# Single-residue changes in a minibinder against a Marinomonas spartinae Hpt domain

## Target and starting design

The target is an Hpt (histidine phosphotransfer) domain protein from Marinomonas spartinae, and the sequence used may be one domain of the full protein. The binding site is mostly helical, with nonpolar side chains set among charged ones.

Target sequence: MVETVVFDFNDFKNRMASSNELMALVAAEFLREAAYLVSQLDESIQAEDWLQVAQVAHRLKGASAEVSGQAMTESARAIEFAAKEGDFSVIAELYVALNKYYVALRDELSEFLLAK

Starting minibinder, 71 residues: SEEERLAAMREFIQIVADMLKQSKHGWLKRALKQFLRQNLAPLKEEVEEVVAASDAADAAGESEDDEDFNQ

Backbone model:
């Protein structure tokens, strides 16, 4: 059972072999990639390009999992699934949830980077 | 001691090399390669061997996010 966890710091640390330097570089690269992908997701939804919505959501799912952003990962998974299944009407509200979790994850990773 | 420091660096190069082999994400591979070059420069020859192997695998078109998407 997956609980709504914005950021699992201990899981992220374990993934990065407990290296603060690696965590910082990976977090910084994720923030750049995620900002781009979230913008692309929003544009794809507005264009009703549902194949691209699924593809971008898939990439967001993988990216957020690598930094242990569980809530964002599950939100991206829900969007990918909805787009692939043709449930287009729910995608706008699923995007609102994803953006909320992205902002929270971004803030936590940014706080980690500043504390370095 | 210098020997212990270099041995720890070599061990960490292997850990990151394994991460590079398992990663399917271009952005993550870029971060890992940057980490190796910035933090393990004393072992530059070994770092560049690992990076070159990863670059060669990327050029061969081995799995990325898009391939996983279609499975």
């Amino acid at each position: 059972m997956v609980e709504t966890v914005v950021f699992d710091f201990n899981d992220f640390k374990n993934r990065m072999a407990s290296s603060n330097e690696l965590m910082a570089l990976v977090a910084a690269e994720f923030l750049r990639e995620a900002a781009y992908l979230v913008s692309q997701l929003d544009e794809s939804i507005q264009a009703e390009d549902w194949l691209q919505v699924a593809q971008v959501a898939h990439r967001l799912k993988g990216a957020s999992a690598e930094v242990s952003g569980q809530a964002m990962t599950e939100s991206a998974r829900a969007i990918e699934f909805a787009a692939k299944e043709g449930d287009f009407s729910v995608i706008a509200e699923l995007y609102v949830a994803l953006n909320k979790y992205y902002v929270a994850l971004r803030d936590e990773l940014s706080e980690f980077l500043l504390a370095k | 001691s210098e020997e212990e420091r270099l041995a720890a660096m070599r061990e960490f190069i292997q850990i990151v090399a394994d991460m590079l082999k398992q990663s399917k994400h271009g952005w993550l591979k870029r971060a890992l390669k940057q980490f190796l070059r910035q933090n393990l420069a004393p072992l530059k020859e070994e770092v560049e061997e690992v990076v070159a192997a990863s670059d060669a695998a990327d050029a061969a078109g081995e799995s990325e996010d898009d391939e996983d998407f279609n499975q």

The binder's second helix lies along the target from Glu21 to Glu33, also reaching Ala63 and Glu66. Its first helix meets the target around Met16 and Ala17, and its C-terminal loop extends toward target His58, Arg59 and Lys84.

All structures and binding changes described here are predictions of a computational model, not experimental observations. Each candidate makes one change to the incumbent, the best design so far, and is compared with it.

## Candidate 1: Arg30Leu

Carrying Arg30Leu, the binder is predicted to bind far worse than the incumbent. Arg30, in the second helix, only grazes target Glu29 and Glu33, yet with leucine the model finds no reliable bound arrangement. A positive charge beside these acidic residues may matter more than the light contact suggests. Arg30 stays.

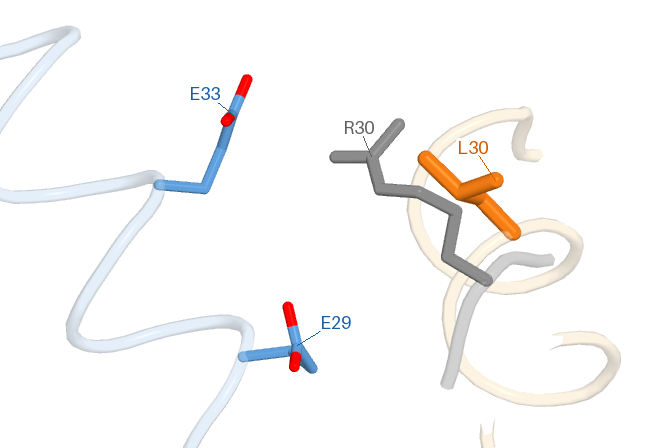
Arg30Leu near target Glu29 and Glu33, with the old side chain in gray, the new one in orange and target residues in blue. The close-ups each come from a single predicted structure, whose polar contacts are dashed; the text counts only contacts that most of the models share.

## Candidate 2: Asp65Gly

With Asp65Gly, the binder is expected to bind about as tightly as before. Asp65, in the C-terminal loop, brushes target His58 and Arg59, while glycine makes no lasting contact. Binder Asp66 also loses its salt bridge to target Arg59, and binder Phe69 loses contact with target Leu51, which suggests that these interactions contribute little. The change is not kept.

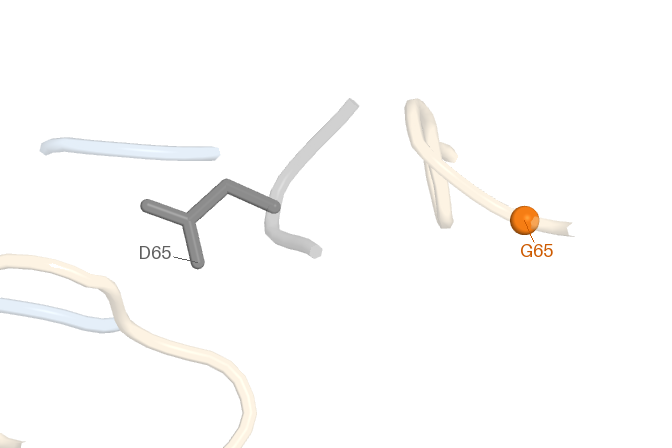
Asp65Gly, with the old binder laid onto the new pose and no target residue near enough to draw.

## Candidate 3: Phe35Asp

The Phe35Asp variant probably binds the target far worse, according to the model. Phe35, in the second helix, rests against target Glu21, Leu22 and Leu25, and the aspartate variant cannot be placed with confidence. The likely cost is the loss of a large nonpolar surface over the leucines, perhaps compounded by repulsion from Glu21. Phe35 is retained.

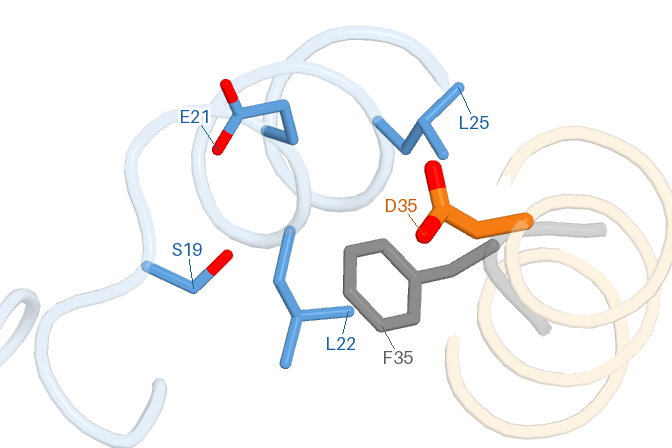
Phe35Asp laid onto the earlier design's pose, beside target Ser19, Glu21, Leu22 and Leu25.

## Candidate 4: Ser63Asp

Carrying Ser63Asp, the binder is computed to bind worse than the incumbent. Neither residue at this loop position stays in contact with the target, so the contacts do not explain the result. Another negative charge might disturb an already acidic loop. Ser63 stays.

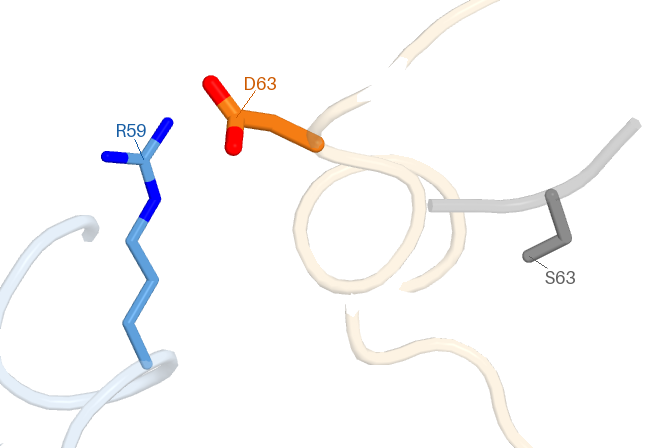
Ser63Asp and target Arg59, with the old binder laid onto the new pose.

## Candidate 5: Phe35Gln

With Phe35Gln, the binder is expected to bind far less tightly. The ring that covers target Glu21, Leu22 and Leu25 is again removed, and again no dependable complex emerges. Because glutamine is neutral, charge repulsion cannot account for both results at this position, and lost hydrophobic packing is the more plausible shared cause. The change is discarded.

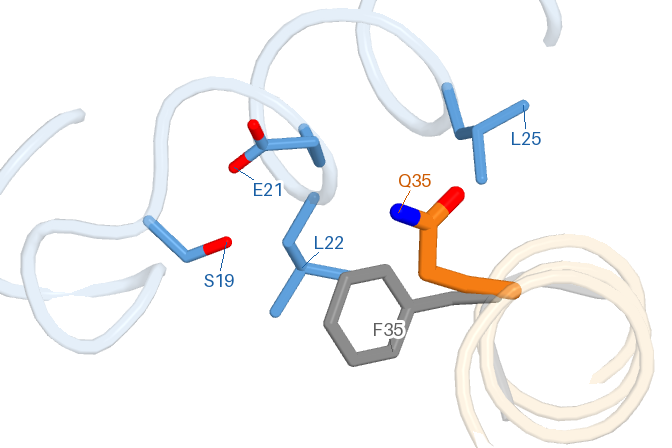
Phe35Gln laid onto the earlier design's pose, beside target Ser19, Glu21, Leu22 and Leu25.

## Candidate 6: Leu28Asn

The Leu28Asn variant is predicted to bind the target far worse. Leu28, in the second helix, sits against target Val26 and Glu66, whereas asparagine leaves the binder's placement uncertain. A polar amide is costly to bury against valine and is less favorable in a helix, and either effect could contribute. Leu28 stays.

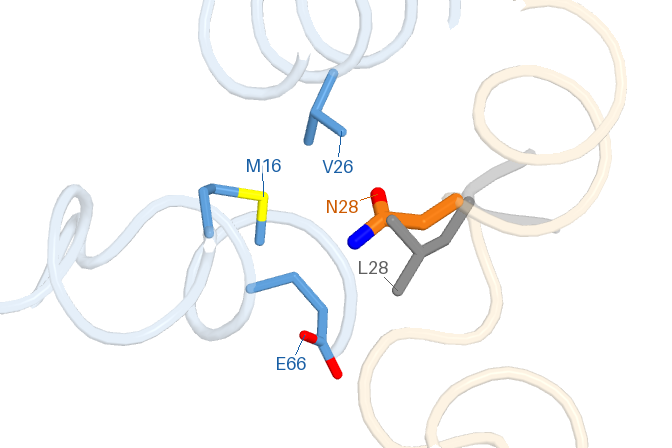
Leu28Asn laid onto the earlier design's pose, with target Met16, Val26 and Glu66.

## Candidate 7: Leu32Ile

Carrying Leu32Ile, the binder is modelled as binding much like the incumbent. Leu32, in the second helix, presses on target Leu22, which isoleucine only just reaches. New contacts from binder Met19 to target Ala17 and from binder Asp66 to target Arg59 may offset the looser fit. The position appears to tolerate a similar hydrophobic residue, but the change is not adopted.

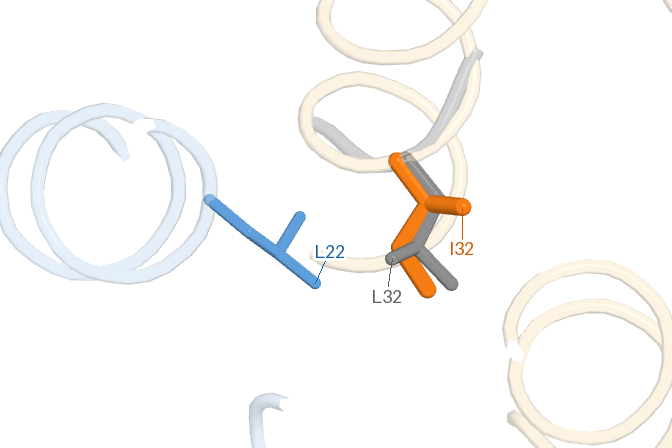
Leu32Ile beside target Leu22.

## Candidate 8: Ile15Arg

With Ile15Arg, the binder is expected to bind less tightly. Ile15, in the first helix, makes marginal contact with target Ala17, and arginine makes fuller contact. That gain evidently does not help, possibly because alanine offers nothing to compensate a partly buried charge. Ile15 is retained.

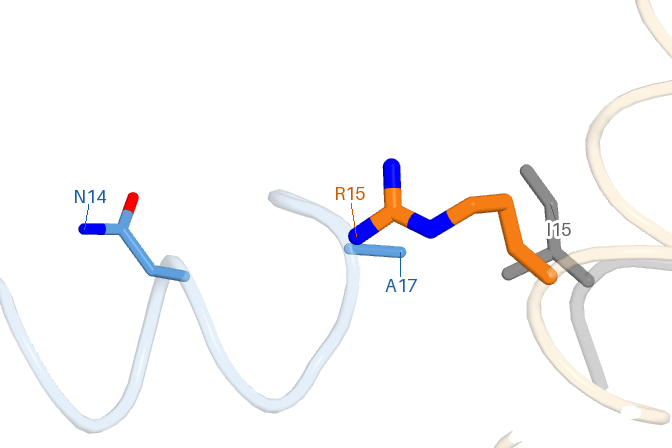
Ile15Arg near target Asn14 and Ala17.

## Candidate 9: Ala31Val

The Ala31Val variant probably binds the target far worse, by the model's estimate. Ala31, in the second helix, fits against target Val26 and Glu29, and with valine no well-defined binding mode remains. Both side chains are nonpolar, so the likely problem is size: branched valine may keep the helix from seating closely. Ala31 stays.

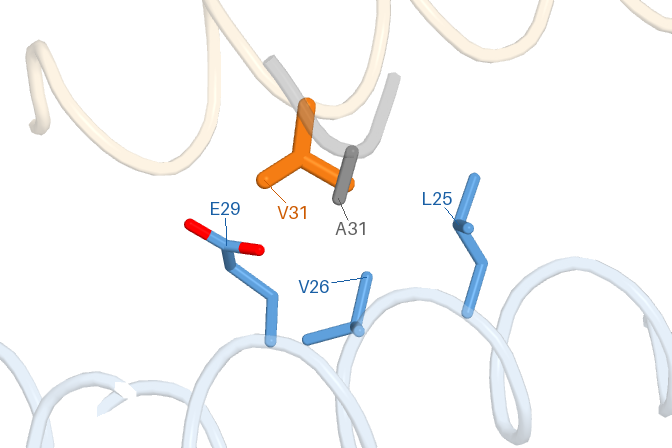
Ala31Val among target Leu25, Val26 and Glu29.

## Candidate 10: Asn39Phe

Carrying Asn39Phe, the binder is predicted to bind better than the incumbent. Asn39, in the second helix, contacts only target Glu21. Phenylalanine keeps that contact and also reaches target Leu25. Sitting one helical turn from binder Phe35, the new ring plausibly extends the hydrophobic face and shields more of that leucine from water. This candidate becomes the incumbent.

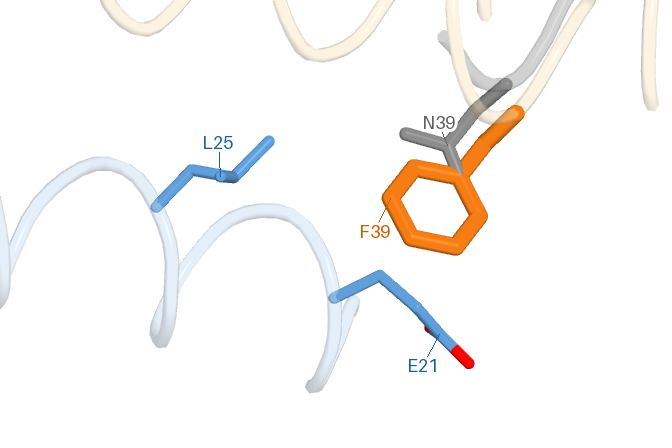
Asn39Phe beside target Glu21 and Leu25.

## Candidate 11: Leu32Gly

With Leu32Gly, the binder is expected to bind far less tightly than the new incumbent. Glycine retains only a trace of the contact with target Leu22. Binder Met19 loses target Met16 and binder Phe39 loses target Leu25, although binder Phe35 gains target Ser19. Since isoleucine is tolerated here, glycine probably leaves a cavity or loosens the helix. Leu32 stays.

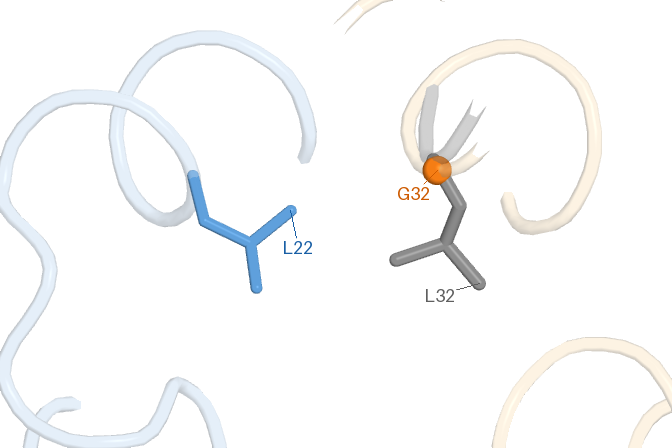
Leu32Gly beside target Leu22.

## Candidate 12: Phe69Glu

The Phe69Glu variant is predicted to bind the target worse. In the incumbent, this C-terminal loop residue nestles among target Ala54, Gln55, His58 and Lys84. Glutamate holds no persistent contact, even with the lysine, which suggests that this patch favors a broad nonpolar surface over a negative charge. Phe69 is retained.

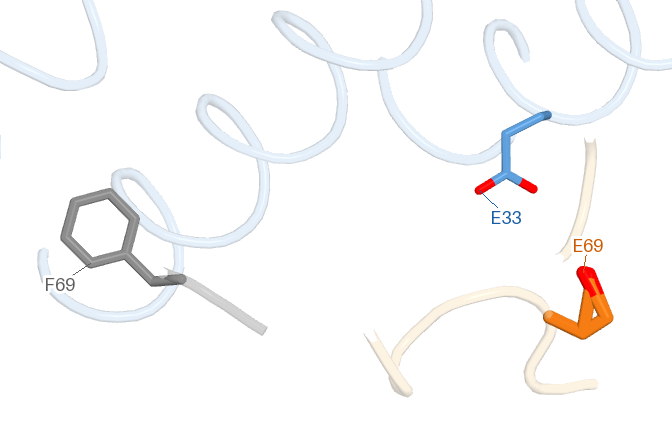
Phe69Glu and target Glu33, with the old binder laid onto the new pose.

## Candidate 13: Gln34Arg

Carrying Gln34Arg, the binder is computed to bind about as well as the incumbent. Both residues lean on target Leu25 from the second helix, and arginine adds a salt bridge to target Glu29. Exposed ion pairs often gain little over the same charges solvated by water, which may be the case here. The change is not kept.

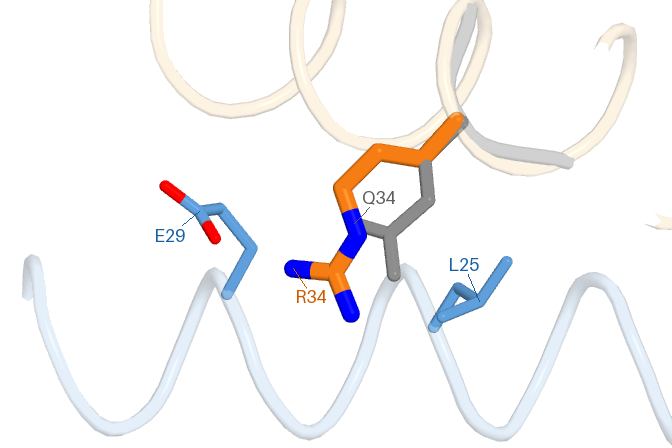
Gln34Arg with target Leu25 and Glu29.

## Candidate 14: Phe39Pro

With Phe39Pro, the binder is expected to bind far less tightly. The ring lying on target Glu21 and Leu25 is gone, and the model no longer settles on a complex. Asparagine supports a bound structure at this position, so losing the ring seems an incomplete explanation. Proline lacks a backbone amide hydrogen and probably disrupts the second helix. Phe39 stays.

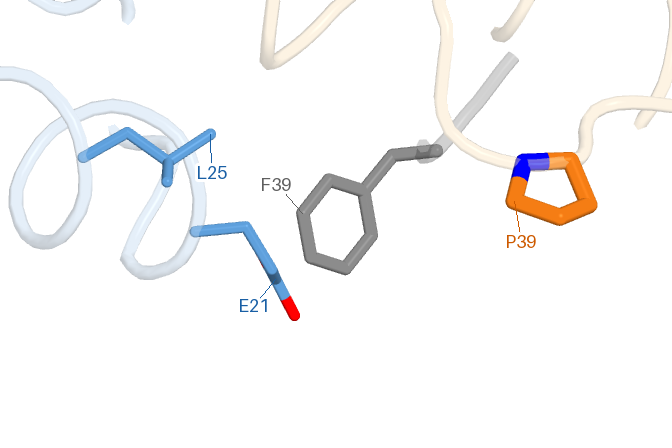
Phe39Pro laid onto the earlier design's pose, beside target Glu21 and Leu25.

## Candidate 15: Gln22Arg

The Gln22Arg variant probably binds the target about equally well, according to the model. Neither side chain at this first-helix position engages the target consistently, which fits the lack of effect. The incumbent is unchanged.

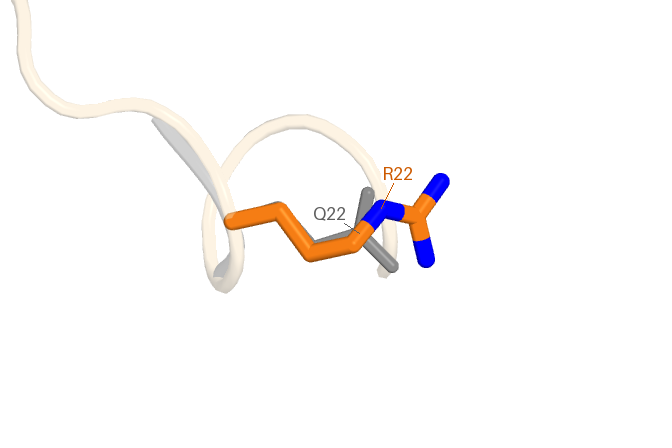
Gln22Arg, with no target residue near enough to draw.

## Candidate 16: Phe12Met

Carrying Phe12Met, the binder is predicted to bind better than the incumbent. Phe12, in the first helix, contacts Ala17 and Ser19 in a target loop, and methionine keeps only Ala17. The contacts alone do not explain the gain, although a flexible side chain may fit this loop more easily than a rigid ring. This candidate, which also carries Asn39Phe, becomes the incumbent.

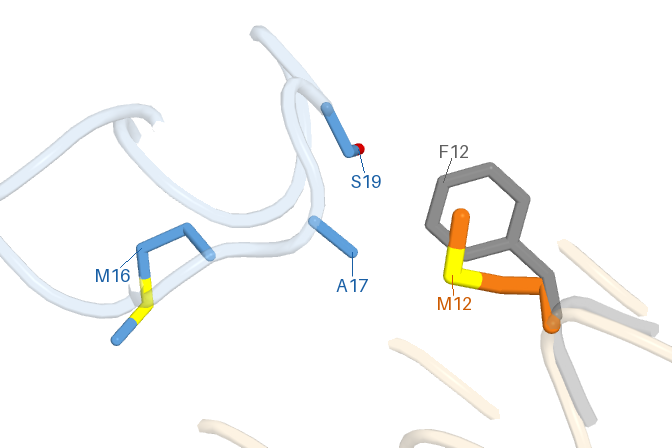
Phe12Met near target Met16, Ala17 and Ser19.

## Candidate 17: Trp27Leu

With Trp27Leu, the binder is expected to bind far less tightly. Trp27, early in the second helix, spans target Val26, Glu29, Phe30, Glu33, Ala63 and Glu66, while leucine no longer reaches Val26 or Glu66. Binder Leu28 trades target Val26 for Met16, binder Ala31 loses target Glu29, and binder Asp68 loses a hydrogen bond to target His58. The large indole ring thus appears both to fill the space between target helices and to position the rest of the binder. Trp27 stays.

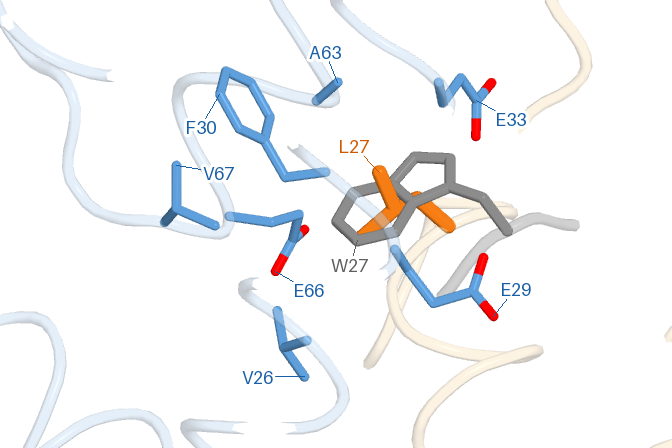
Trp27Leu among target Val26, Glu29, Phe30, Glu33, Ala63, Glu66 and Val67.

## Candidate 18: Gln34Arg

The Gln34Arg variant, now made on the design with Met12, is predicted to bind the target about equally well. Arginine again keeps the contact with target Leu25 and forms a salt bridge to target Glu29. This time it also lies near target Arg32, whose like charge may offset some of the attraction. The change is not adopted.

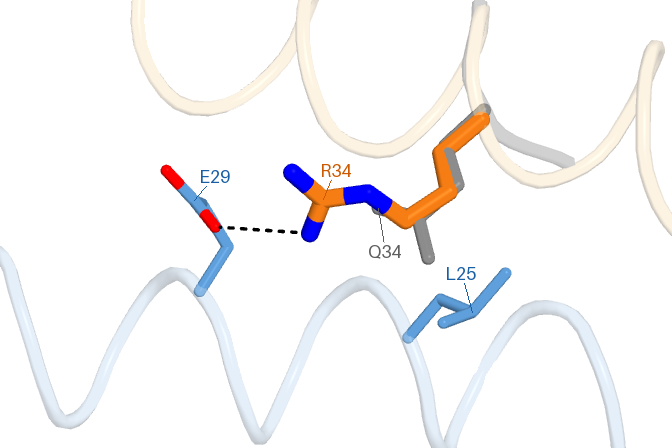
Gln34Arg beside target Leu25 and Glu29.

## Final design

The best design is candidate 16, which combines Asn39Phe and Phe12Met. It is predicted to bind far better than the starting design, and its interface is modelled with confidence.

Final sequence: SEEERLAAMREMIQIVADMLKQSKHGWLKRALKQFLRQFLAPLKEEVEEVVAASDAADAAGESEDDEDFNQ

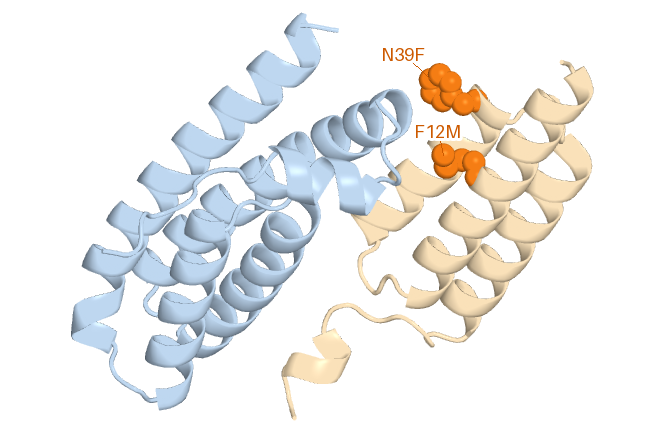
The final complex, with the target in pale blue, the binder in pale orange and the changed side chains, Met12 and Phe39, as orange spheres.

## What this target wants from a binder

The predictions favor an intact helix with a closely fitted hydrophobic face over target Leu22, Leu25, Val26 and Phe30. On the binder, this means a large aromatic residue at 27, leucine at 28, a small alanine at 31, leucine or isoleucine at 32, and phenylalanine at 35 and 39. Beside that face, arginine is strongly preferred to leucine at 30, and it forms a salt bridge with target Glu29 in the final model.

Elsewhere on the binder, the predictions favor methionine over phenylalanine at 12 and isoleucine over arginine at 15, both facing target Ala17. They also favor keeping the Phe69 ring against the patch around target His58 and Lys84.

The changes to avoid, on these predictions, are polar residues at binder positions 28 and 35, extra bulk at 31, a smaller side chain at 27, glycine at 32, proline at 39, and acidic residues at 63 or 69. Added contacts are not a sufficient guide, since a new salt bridge from position 34 leaves predicted binding about the same, and fuller contact from arginine at 15 accompanies weaker predicted binding.